The target was a putative ABC transport system ATP-binding protein from Pseudomonadota.

Target sequence: MNTTLRDSTPVVAMRGVSKAYRLGAVQVPALHAADVDVRSGEMVALTGPSGSGKSTLLHIAGLIDTADAGSYALAGTATMQLDETRRTHLRRNAIGFVFQSFNLVPVMTVAENVEYPLFLDGMPRREARDRVAAMLARVGLADRAKHRPDELSGGQRQRVAIARALVKQPRLLIADEPTANLDSHTADEVIAVIRELCHEAGTACLIATHDDRLTAHCDRVLALRDGAIQ

Starting minibinder: MSENSKRLLSKLEKIAKILDENFPDDPDARIQYGFVKRLIKQLLKKPEDVEVKVIVIFALDSIEHFVERLKKAHQ

All structures and effects reported here were computed by a predictive model, and none was measured.

The first variant carried H65Q, on binder helix 3, where the histidine had rested against target R92. With this mutation in place, the binder was predicted to hold the target far more loosely than its parent, the starting design. The model could not place the variant reliably, so there were no contacts to explain the drop. H65 was kept.

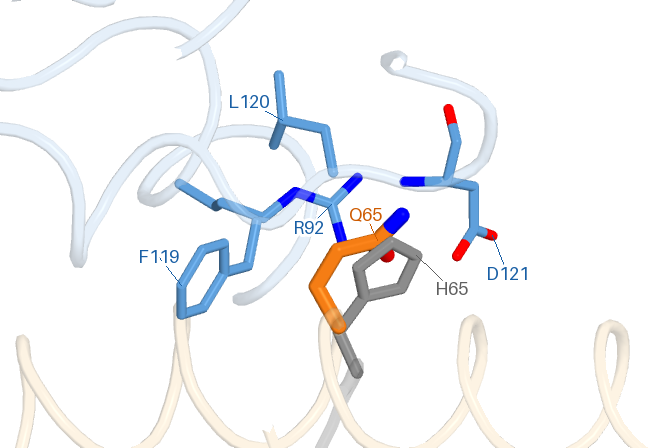
H65Q beside target R92, F119, L120 and D121, with the old side chain in gray, the new one in orange and target residues in blue. Throughout, dashed lines are the polar contacts of just the one model drawn; the description keeps to bonds found in a majority of the models.

H65V replaced the same histidine next to target R92 with a short, branched hydrophobic residue. The mutation weakened predicted binding and was set aside. Valine still touched R92, which suggested that contact alone was insufficient and that a flat ring might lie better against the arginine.

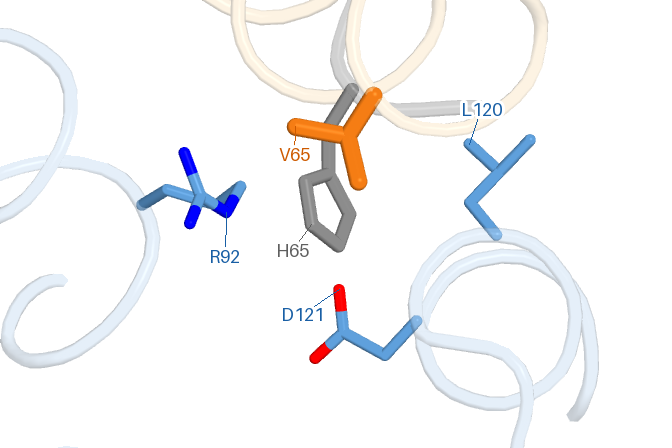
H65V with target R92, L120 and D121.

D28N+F35W+D61L+F66W spanned helices 2 and 3. In the parent, D28 touched target F119, F35 met target V105 and Y116, and F66 lay against target F119 and L120. D61 formed a salt bridge with target R91 and contacted T88 and R92. For this combination, modelled binding got much worse, and the parent stayed. No dependable arrangement of the complex emerged. Losing the acidic partner of R91 or crowding the interface with two tryptophans could have been responsible, but the effects could not be separated.

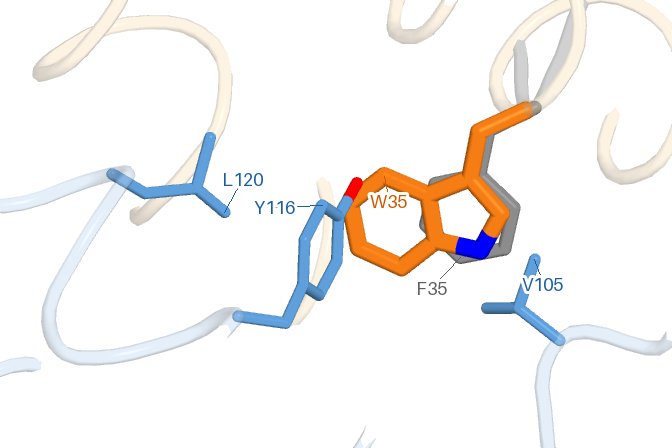
F35W, overlaid on the parent's pose, with target V105, Y116 and L120.

I55L+I57M+F58D+R69W was confined to helix 3. I55 had contacted target F99 and N103, I57 had touched target R91, and F58 had sat among target I64, R91, I95 and F97. R69 had hydrogen-bonded to the target backbone at F119 and L120, alongside D121 and G122. Predicted binding by this variant trailed far behind that of the parent, and it was dropped. Its position on the target was uncertain. Placing a charge in the largely hydrophobic site of F58 was a plausible cost, although any of the four mutations could have contributed.

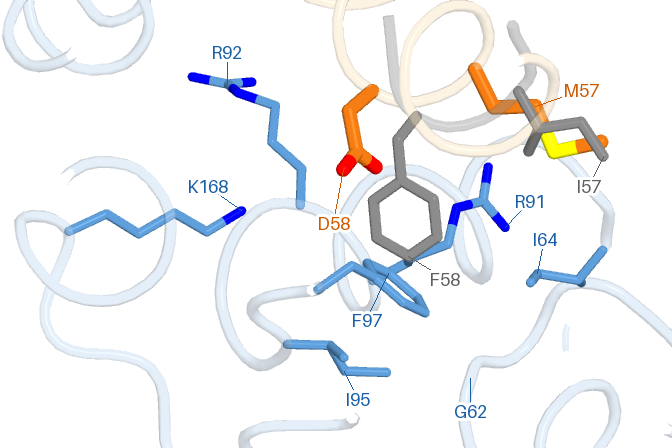
F58D and I57M with target residues including I64, R91, I95 and F97.

Q42Y+E51L+H65M+R69V exchanged four polar residues for more hydrophobic ones. Q42, on helix 2, had only grazed target N103, while E51, on helix 3, had touched target F99 and hydrogen-bonded to the side chain and backbone of target S101. H65 and R69 had met target R92 and the F119 to G122 stretch, respectively. Per the model, binding moved sharply downward, so the parent was retained. The variant had no well-defined placement. Leucine and valine could not make the hydrogen bonds of E51 and R69, which may have been part of the cause.

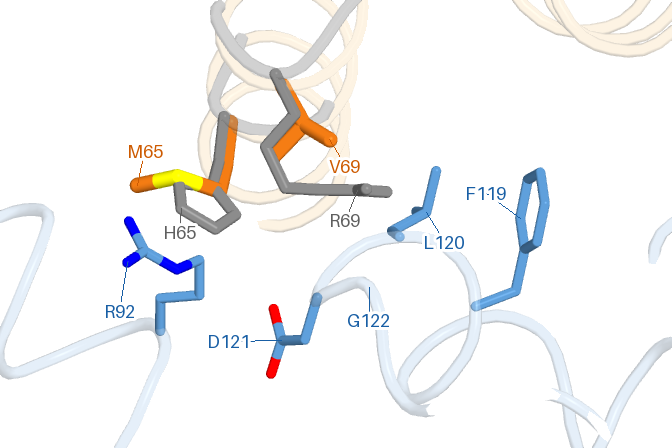
H65M and R69V, overlaid on the parent's pose, with target R92 and F119 to G122.

S62G removed a small polar side chain on helix 3 that had pressed against target L120. With this mutation, the parent was outperformed by a wide margin in predicted binding, and the variant became the new parent. The glycine only brushed target R92 and L120. Elsewhere, binder H65 gained a hydrogen bond to target R92 and binder F35 reached target M108, while binder Q32 lost touch with L120. The serine hydroxyl may have been poorly accommodated beside the leucine without a polar partner, so that removing it let neighboring residues settle.

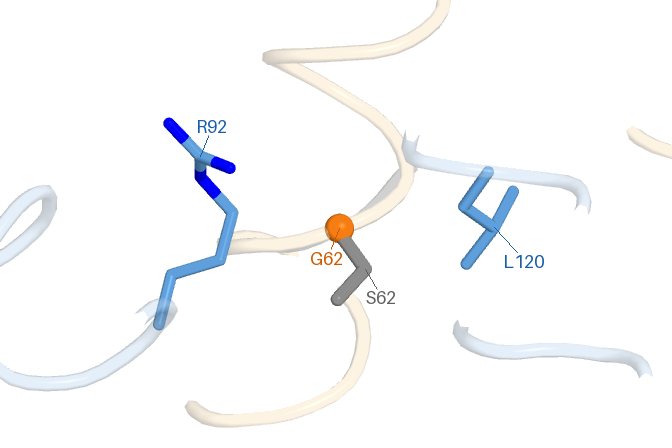
S62G with target R92 and L120.

Q32V changed a helix 2 glutamine that had leaned on target Y116 and hydrogen-bonded to it. Once valine was in place, the binder was predicted to bind more tightly, and the mutation was carried forward with S62G. V32 and its neighbor I31 both contacted target F119. Binder R69 added a hydrogen bond to the backbone of target D121 but left target G122, and binder F66 lost its contact with F119. Better hydrophobic cover of the F119 ring by helix 2 probably outweighed the lost hydrogen bond.

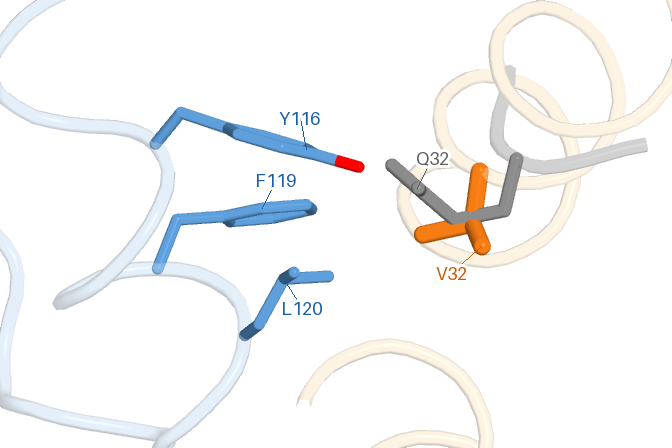
Q32V with target Y116, F119 and L120.

H65M put a flexible, nonpolar chain in place of the histidine, which by now both touched and hydrogen-bonded to target R92. The mutation weakened computed binding and was not kept. Methionine stayed against R92 without the hydrogen bond, and binder R69 lost its bond to the backbone of target F119. Those losses may have mattered, as may the absence of a ring, a feature shared with glutamine and valine.

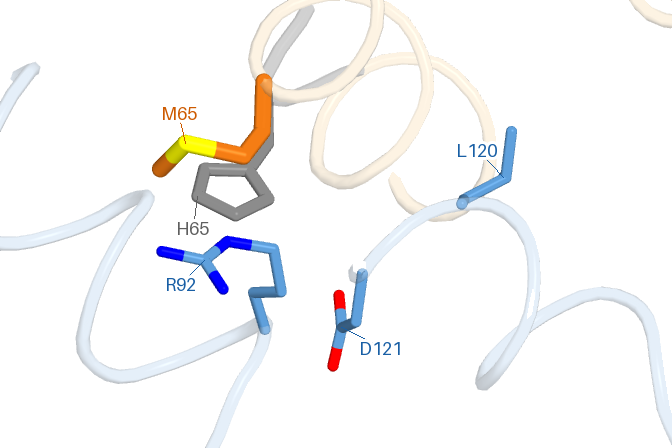
H65M with target R92, L120 and D121.

I55T introduced a hydroxyl on helix 3, where isoleucine had contacted target F99 and N103. When it came to this mutation, predicted binding stayed about where it was, and the parent kept I55. Threonine touched and hydrogen-bonded to N103 but no longer reached F99, while binder E51 made additional contact with target S101. The polar gain appeared to roughly balance the hydrophobic loss.

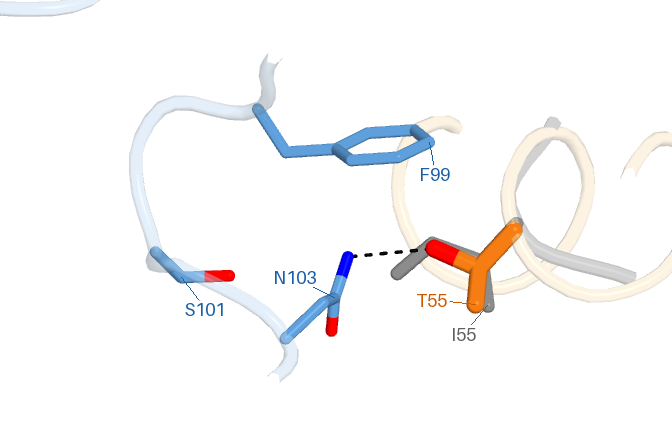
I55T with target F99, S101 and N103.

G62D placed an acidic side chain where the binder's glycine had made only glancing contact with target R92 and L120. Modelled binding by this variant resembled that of the parent, so glycine remained. Aspartate lay against both residues and formed a salt bridge with target K168, and binder V32 picked up L120. The site evidently had room for a side chain, and pairing with the lysine may have offset the cost of holding a polar group beside the leucine.

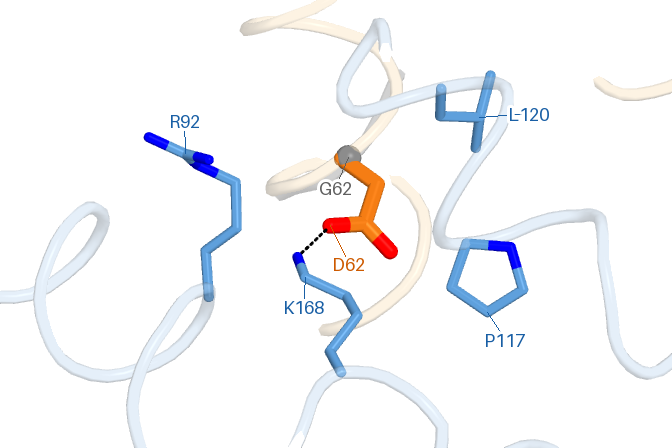
G62D with target R92, P117, L120 and K168.

D28Q+F58D+D61Y+F66W altered two acidic and two aromatic residues. In this parent, D28 touched target F119 and formed a salt bridge with target R125, while D61 paired with target R91 beside T88 and R92. F58 occupied the site lined by target I64, R91, I95 and F97, and F66 touched target L120. According to the model, binding fell far below that of the parent, and the variant was discarded. No trustworthy pose was obtained. Removing two salt bridges and charging a hydrophobic site were both likely penalties, though neither was tested alone.

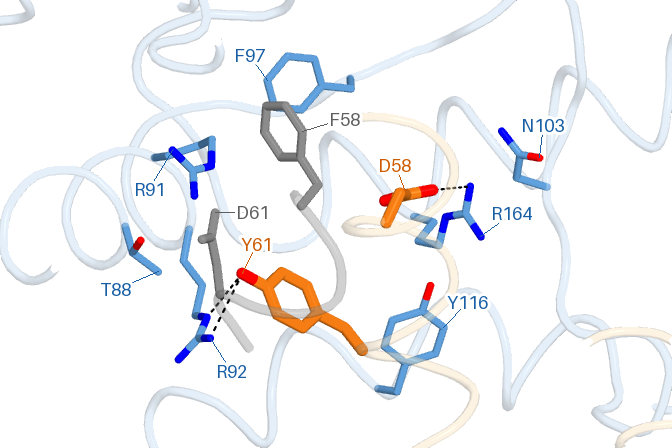
F58D and D61Y with target residues including T88, R91, R92 and F97.

N4Q+F35D+K46E+H65F combined mutations inside and outside the interface. N4, on helix 1, and K46, in a loop, had made no persistent target contact. F35 had touched target M108 and Y116, and H65 had lain against target R92 with a hydrogen bond. With these mutations made, the parent was outperformed as a predicted binder, and all four were carried forward. D35 touched and hydrogen-bonded to Y116, F65 contacted target R92 and D121, and Q4 and E46 still had no lasting partners. Binder E51 gained contact with target Q100 and binder F66 regained target F119, while R69 lost its hydrogen bond to the D121 backbone. The result fitted a preference for a ring at position 65, even without a hydrogen bond, but no single mutation could be credited.

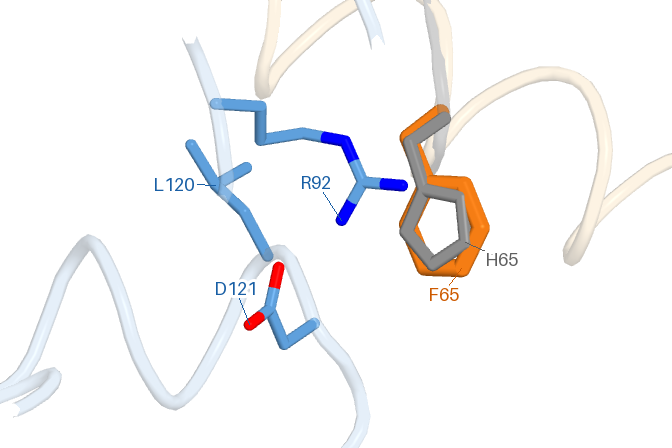
H65F with target R92, L120 and D121.

E51G+F58M+F65I+R69L ran the length of helix 3. E51 had touched target F99 and hydrogen-bonded to Q100 and S101, and F58 had filled the site around target I95 and F97. F65 had met target R92 and D121, and R69 had bonded to the target backbone at F119 and L120. Once these mutations were introduced, the binder was expected to bind far more loosely, and the parent stood. The variant docked differently, with M58 on target F97 and F99 and I65 on target Y116, F119 and L120. G51 had no stable contact, and L69 just skimmed target E112. Losing hydrogen bonds at both ends of the contact strip, along with two rings between them, probably let the helix shift.

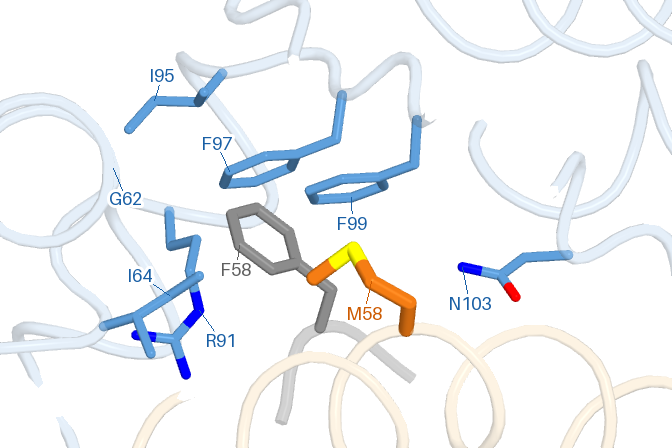
F58M with target residues including I64, I95, F97 and F99.

D28N+V54S+I55V+I57V neutralized an aspartate beside target F119 and reduced the hydrophobic surface of helix 3. V54 had nestled among target H59, I64, F97 and F99, I55 had contacted target F99 and N103, and I57 had lightly touched target I64 and R91. The combination greatly weakened predicted binding and was rejected. In an altered pose, N28 met target V107 and V57 met R91, while S54 kept only H59 and I64 and V55 scarcely reached N103. Reduced packing against the target's two phenylalanines was a likely contributor, although it was not isolated.

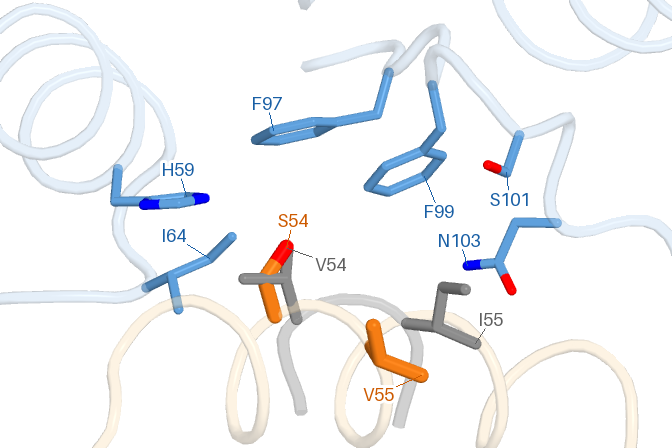
V54S and I55V with target H59, I64, F97, F99, S101 and N103.

R69I replaced the helix 3 arginine that had touched target D121 and hydrogen-bonded to the backbone of target F119 and L120. Per the model, binding moved downward relative to the parent, and R69 was retained. The binder took a different position, with I69 against target M108 and E112. An isoleucine side chain could not donate hydrogen bonds, which suggested that those from arginine had helped hold the helix in place.

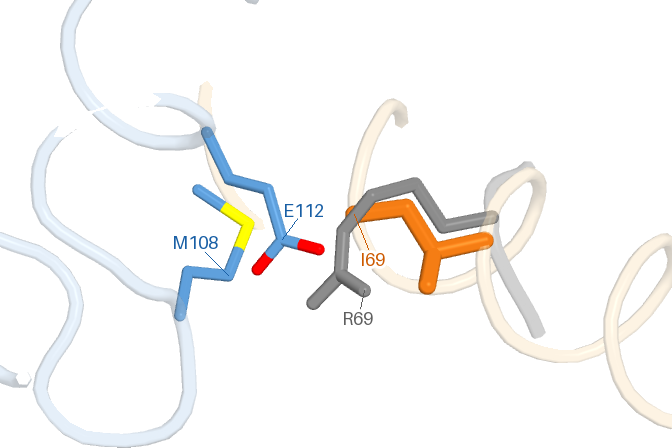
R69I, with the parent overlaid on the variant's pose, beside target M108 and E112.

The best design overall was the starting minibinder with N4Q+Q32V+F35D+K46E+S62G+H65F. It was predicted to bind far better than the start, with a confidently modelled interface.

Final sequence: MSEQSKRLLSKLEKIAKILDENFPDDPDARIVYGDVKRLIKQLLKEPEDVEVKVIVIFALDGIEFFVERLKKAHQ

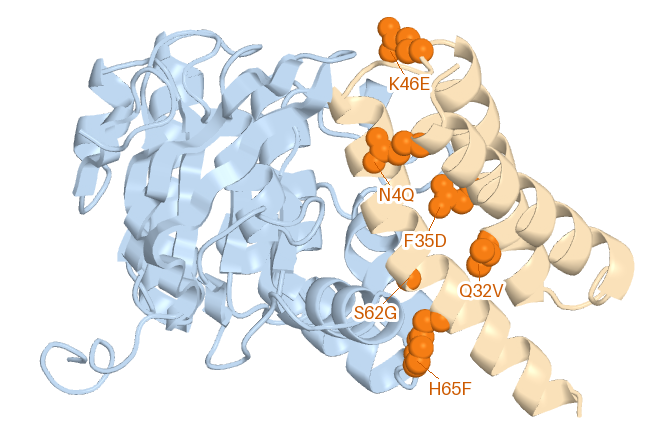
The whole final complex, with the target in pale blue, the binder in pale orange and side chains that differ from the start as orange spheres.

The predictions favored a binder whose helix 3 presented hydrophobic V54 and F58 to the target patch around I64, I95, F97 and F99, supported by polar anchors. These were E51 at target Q100 and S101, D61 at target R91, and R69 at the target backbone of F119 and L120. Of these five binder positions, only 69 was tested alone. Target F119 was best covered by nonpolar I31, V32 and F66, with D28 alongside, and D35 suited target Y116 as part of a combination. Position 65 appeared to prefer a ring, histidine or phenylalanine, against target R92. Position 62 did well with glycine or with an aspartate paired to target K168, and position 55 accepted isoleucine or threonine. The predictions disfavored serine at 62, glutamine at 32, glutamine, valine or methionine at 65, and isoleucine at 69, as well as combinations that made positions 54 or 58 polar or stripped away the anchors.